The target was the outer membrane lipoprotein carrier protein LolA.

Target sequence: MKKIILTMFFMSILAFSKDFWELSNFSVNVNETTSSGKSKAYTMVYKGGTLKVTINSPSVNKGEVYTYSGSQKTIYYPSLKQTVTQNVDSDEANFLNIINMLKSINGKNTVTKGDNKFVFSDSKLVSIETKEYTASFSGYTSSGGNTYPKTVRISENGKTKITFNLSNFK

Starting minibinder sequence: MWKEQRFLKKLLERGMKLYEKGEMDAEDAALILISIFDEALKDSGLKDPKYRRVARKVKKLQVEEDYDKAVKVLKDAIEDILAKQ

In silico complex, binder last:
Amino acid sequence: MKKIILTMFFMSILAFSKDFWELSNFSVNVNETTSSGKSKAYTMVYKGGTLKVTINSPSVNKGEVYTYSGSQKTIYYPSLKQTVTQNVDSDEANFLNIINMLKSINGKNTVTKGDNKFVFSDSKLVSIETKEYTASFSGYTSSGGNTYPKTVRISENGKTKITFNLSNFK
Amino acid sequence: MWKEQRFLKKLLERGMKLYEKGEMDAEDAALILISIFDEALKDSGLKDPKYRRVARKVKKLQVEEDYDKAVKVLKDAIEDILAKQ
């Protein structure tokens, strides 16, 4: 009994919480605010290398569905009942590109790979510095055994362009 | 379905009405019109360099977040392409 209890408790401790890019799937609620003051609230679902974003607000965008896969995204516009396809540049600041960049590095130490610098502090991702933007990660919290940043910011030329506030990570 | 000239004309009209009524924001309207422009140009076979200039201007306007101007530029270019069909 005591040996079994310690083993289960010890295995729980040894099963480190995964960072968001190490998960095969997750769901998270996002509040996005741009430097122009425009805000959107959406649910973001990552599964099988695909990122699906469903817009919850404002009403003018409600029900739009963005699906990112590889170098393409599709956007479903419920007001037109139409889906459009667009190419996604590898330097676009989106969560699928961020996840894929993070999957390409080993370990959780500050490293430069190609034109991208990945900055870690205490094994937590602090920033990704690309040629086009800096993504910063802060306000780490834990949910369901996973650790995630509550705040992600995209900056260009030292100016914040987008802020993401994450909640309800599963 | 997307390739038919009549369908592209109708989609442009529907998108512009929503945009003008404020039922589609300018960024979404620009994205829809980019897709219509690309499809209309591809279907037309037109090779005039002015359409590449339109694409460059629209990309610059998107970077500047001047989506209302991008919509205007795209609408005029799409109508020009469709008029030549």

No experiment stands behind the structures or binding outcomes described here; all were computed predictions.

With E23D, the binder was predicted to hold LolA about as tightly as the starting design, which remained the current lead. Glutamate and aspartate at this loop position both only grazed the target's V60, so shortening the acidic side chain probably changed little that mattered. The binder's F7 also settled against the target's Q82, without evident benefit.

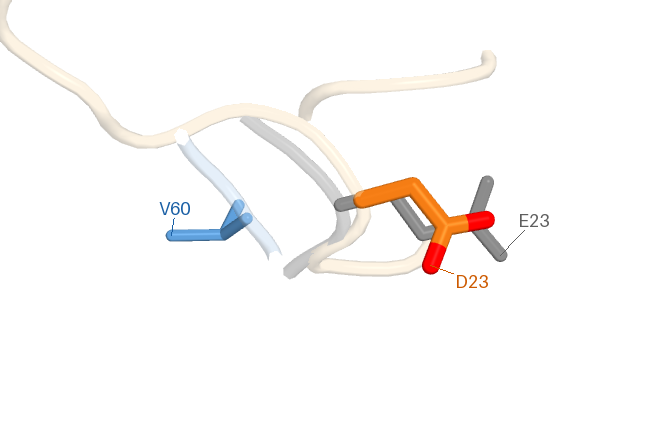
E23D beside V60 of LolA, with the old side chain in gray, the new one in orange and the target in blue. Each close-up shows one of several predicted models, with close polar atoms joined by dashes; the text counts only contacts that most of the models share.

In the L31H mutant, predicted recognition of LolA was far poorer than in the current lead. L31, in the binder's second helix, had lightly touched the target's I75, Y77 and Q86, whereas the mutant could not be placed reliably. A polar imidazole ring may have been ill suited to this largely hydrophobic patch.

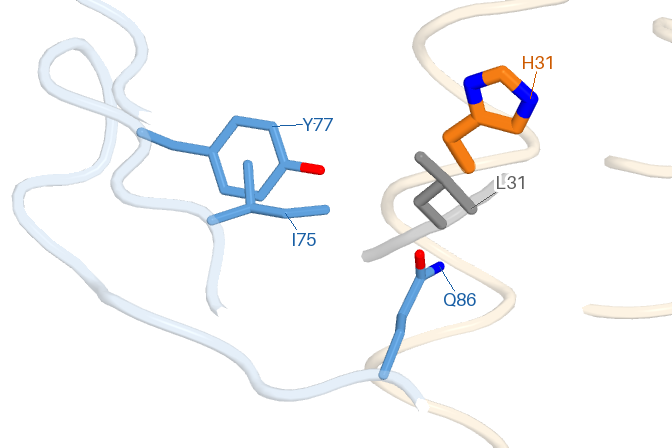
L31H with the target's I75, Y77 and Q86.

The L31A mutant was computed to be a far weaker binder than the current lead. It too lacked a dependable binding mode. Since alanine is nonpolar but short, the two edits together suggested that the patch around the target's I75 and Y77 required both the reach and the hydrophobicity of leucine.

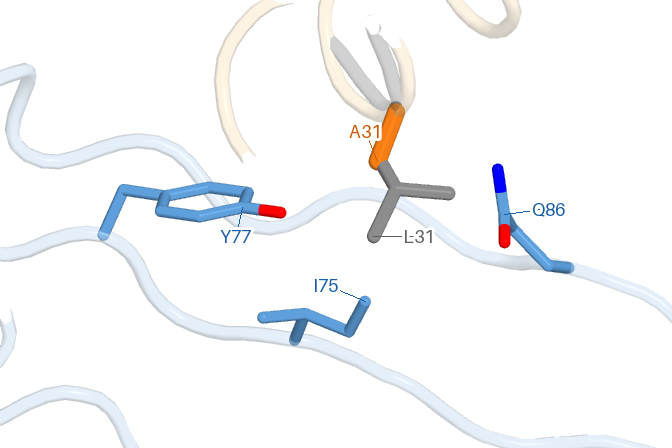
L31A laid onto the earlier design's pose, with the target's I75, Y77 and Q86.

Had D25S been adopted, the target would have been held far more weakly, according to the prediction. The binder's loop residue D25 had formed a hydrogen bond with the target's N61, and no convincing complex emerged with serine. A shorter, neutral side chain was presumably a poor substitute for the carboxylate as a partner for that amide.

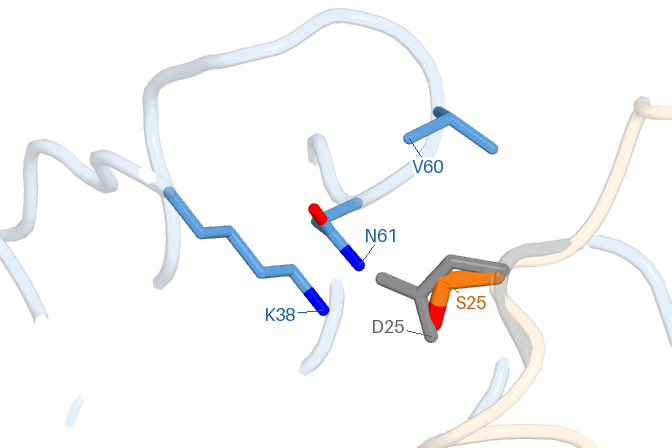
D25S laid onto the earlier design's pose, with the target's K38, V60 and N61.

Modelled recognition was poorer in the M24I mutant than in the current lead. M24, in the same binder loop, had rested against the target's L80, but with isoleucine the binder's placement became uncertain. The flexible methionine may have fitted around L80 in a way that a shorter, β-branched side chain could not.

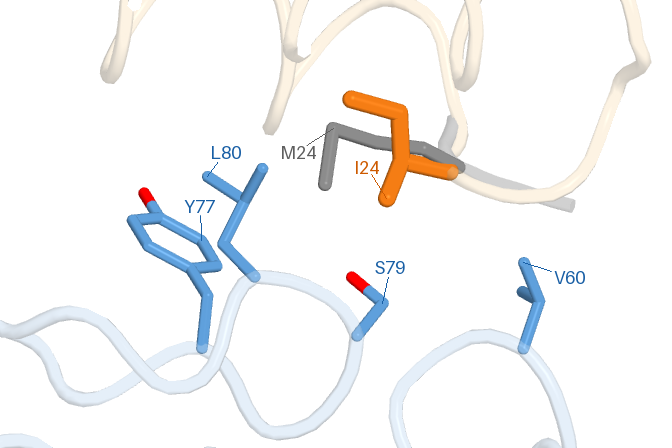
M24I with the target's V60, Y77, S79 and L80.

The I32L mutant was predicted to be a stronger binder than the current lead, and the edit was carried forward. At this second-helix position, leucine preserved the packing against the target's Y77 and L80, while its backbone gained a hydrogen bond to Y77. Elsewhere in the binder, F7 met the target's Q82, M24 reached the target's Y77 and E27 formed a salt bridge with the target's K40, although W2 left the target's V84. Moving the branch point away from the backbone probably let the helix seat more favorably.

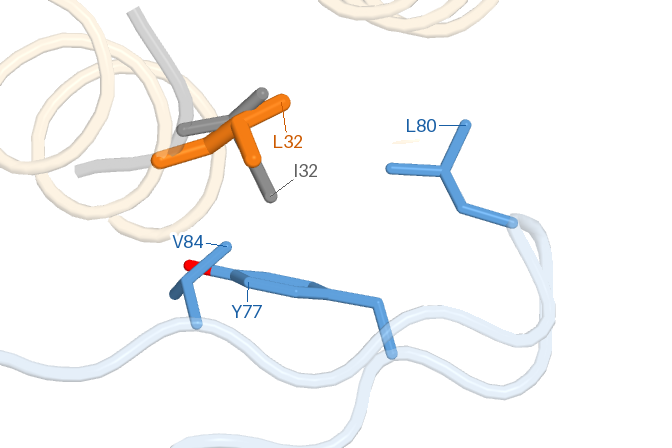
I32L with the target's Y77, L80 and V84.

With G22F, the binder was expected to hold LolA far more weakly than the current lead did. G22 lay in a binder loop, only brushing the target's V60, and the mutant had no well-defined position on the target. The aromatic ring may have crowded the interface, or the loop may have needed a backbone conformation that favors glycine.

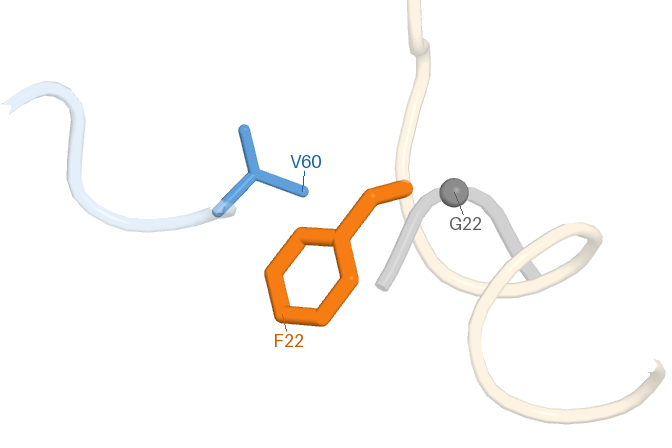
G22F beside the target's V60.

In the R14I mutant, computed recognition fell far below that of the current lead. From the binder's first helix, R14 had both lain against the target's L80 and hydrogen bonded to its backbone. The isoleucine side chain is shorter and cannot donate such a bond, which plausibly explained why no reliable complex was obtained.

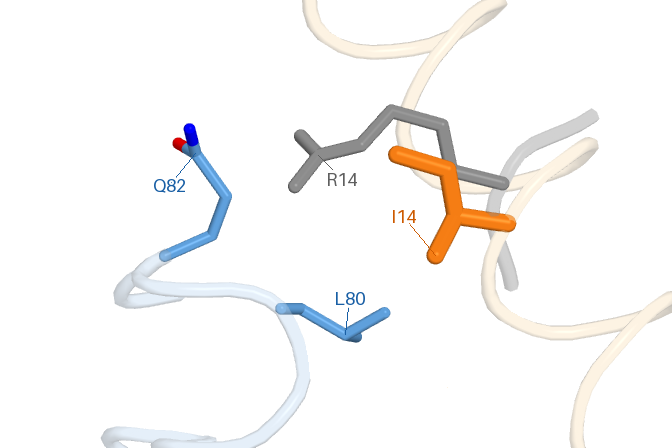
R14I with the target's L80 and Q82.

The L18N mutant was a far weaker predicted binder than the current lead. L18, one helical turn beyond the binder's R14, had covered S79 and L80 in a target loop, whereas asparagine left the binding mode unresolved. A polar amide probably could not replace the nonpolar surface that leucine had offered there.

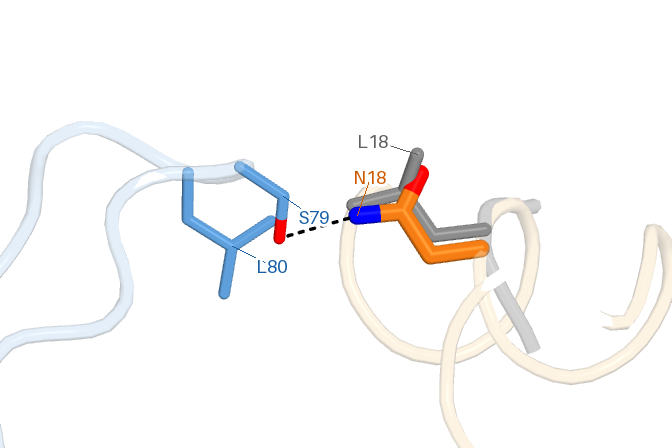
L18N with the target's S79 and L80.

Adopting I34R was predicted to loosen the hold on LolA relative to the current lead. I34, in the binder's second helix, had made marginal contact with the target's Q86, while arginine found no consistent partner. A salt bridge appeared between the binder's K59 and the target's D91, but apparently did not compensate for trading a hydrophobic side chain for an unpaired charge.

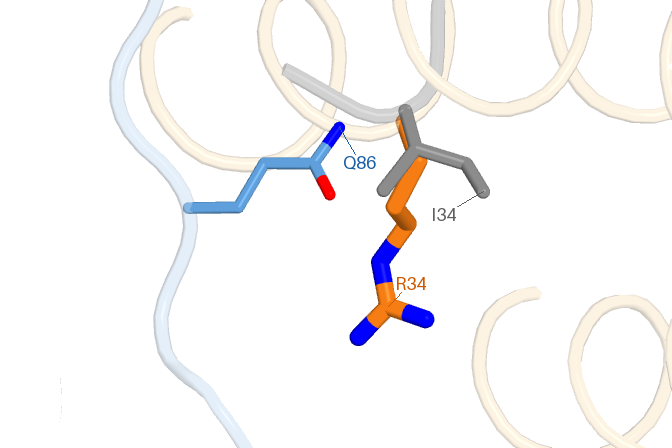
I34R beside the target's Q86.

In the V63R mutant, predicted recognition improved over the current lead, and the edit was retained alongside I32L. V63, in the binder's third helix, had scarcely reached the target's K161, whereas arginine formed a salt bridge with the target's E156. The contrast with I34R suggested that a long, basic side chain helped where an acidic partner lay within reach.

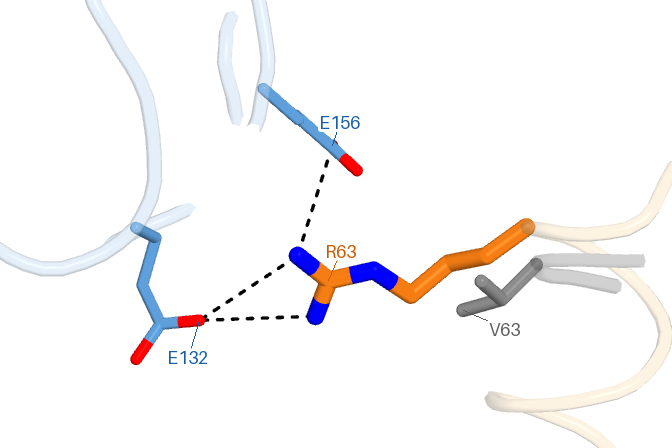
V63R with the target's E132 and E156.

The G22I mutant was modelled as a far weaker binder than the current lead. Glycine's slight contact with the target's V60 again gave way to an uncertain placement. As aliphatic and aromatic replacements had both fared badly, this binder loop probably depended on the small size or backbone freedom of glycine, although the two explanations could not be separated.

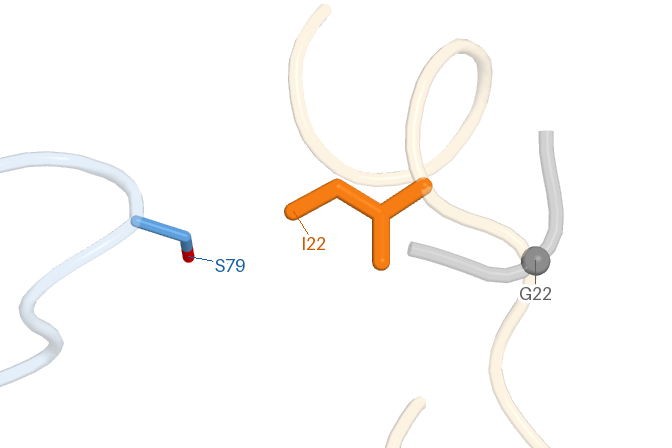
G22I laid onto the earlier design's pose, with the target's S79.

With F7I, the target was expected to be held far more weakly than by the current lead. In this comparison, both side chains only skimmed the target's Q82 from the first helix, so the local contact did not explain the result. Further away, the binder lost the salt bridge from E27 to the target's K40, the hydrogen bond from its D28 backbone to the target's Y77, and the packing of L31 against the target's Y66. Phenylalanine may therefore have helped to position the second helix.

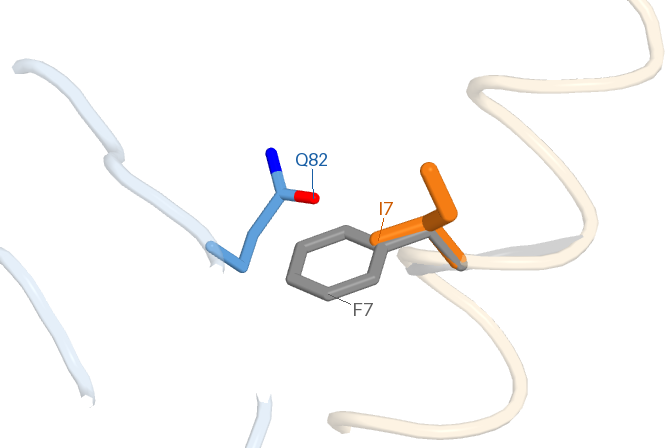
F7I beside the target's Q82, with the old binder laid onto the new pose.

Computed recognition in the D28S mutant was far better than in the current lead, and the edit joined I32L and V63R. D28, in the binder's second helix, had hydrogen bonded to the target's N61 and leaned on the target's Y77, but its carboxylate lay close to that of the target's E64. Serine gave up the packing, kept the bond to N61 and the bond from its own backbone to Y77, and added a hydrogen bond to E64. Replacing a repulsion with a hydrogen bond most likely accounted for the gain, even though the binder's D25 now lay near the same glutamate.

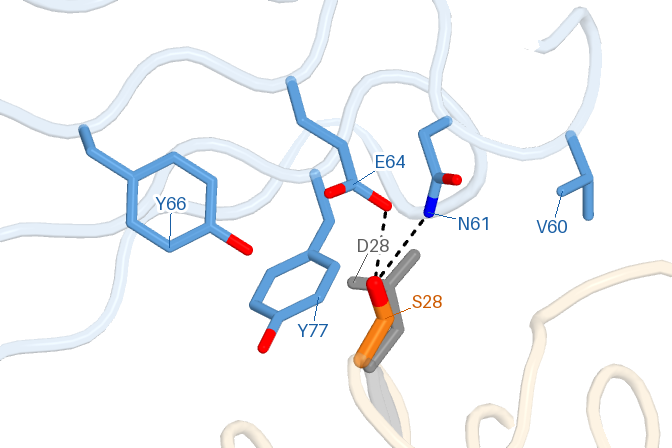
D28S with the target's V60, N61, E64, Y66 and Y77.

The K59Y mutant differed little from the current lead in predicted binding, and the edit was not kept. K59, in the binder's third helix, had formed a salt bridge with the target's D89, whereas tyrosine made only glancing contact with the target's E132. That bridge thus seemed to contribute little, as is common for ion pairs exposed to solvent.

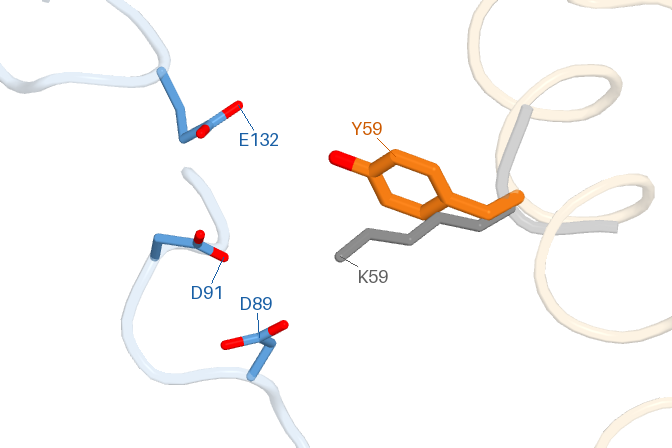
K59Y with the target's D89, D91 and E132.

The best design overall was I32L+V63R+D28S, which had a confidently modelled interface and was predicted to bind far better than the starting minibinder.

Final sequence: MWKEQRFLKKLLERGMKLYEKGEMDAESAALLLISIFDEALKDSGLKDPKYRRVARKVKKLQREEDYDKAVKVLKDAIEDILAKQ

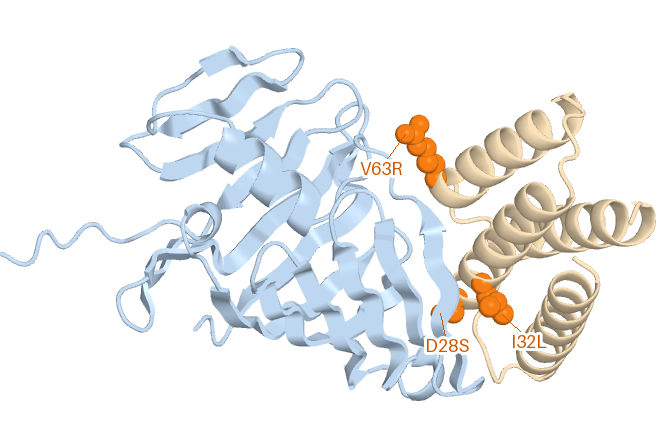
The whole final complex, with LolA in pale blue, the binder in pale orange and the side chains of I32L+V63R+D28S as orange spheres.

Taken together, the predictions favored a binder that covered the target's Y66, I75, Y77 and L80 with hydrophobic side chains of particular shapes: leucine at binder positions 18, 31 and 32, and methionine at 24. Around this patch they favored matched polar groups, with R14 bonding to the backbone of the target's L80, D25 to the target's N61, and a neutral serine at 28 to the target's N61 and E64. Arginine was preferred to valine at binder position 63, although its salt bridge was not evident in the final complex. The binder's S35 engaged the target's V84, T85 and Q86, and its E65 bonded to the target's S35 and S36, but neither position was varied. Binder positions 23 and 59 tolerated the one edit tried at each.

The predictions disfavored an acidic side chain at binder position 28, facing the target's E64, and isoleucine in place of the binder's F7, R14, M24 or L32. They also argued against the polar replacements tried at 18 and 31, shorter side chains at 25 and 31, arginine in place of I34, and bulk in place of G22, where even a sparse contact with LolA did not mean that the residue was free to change.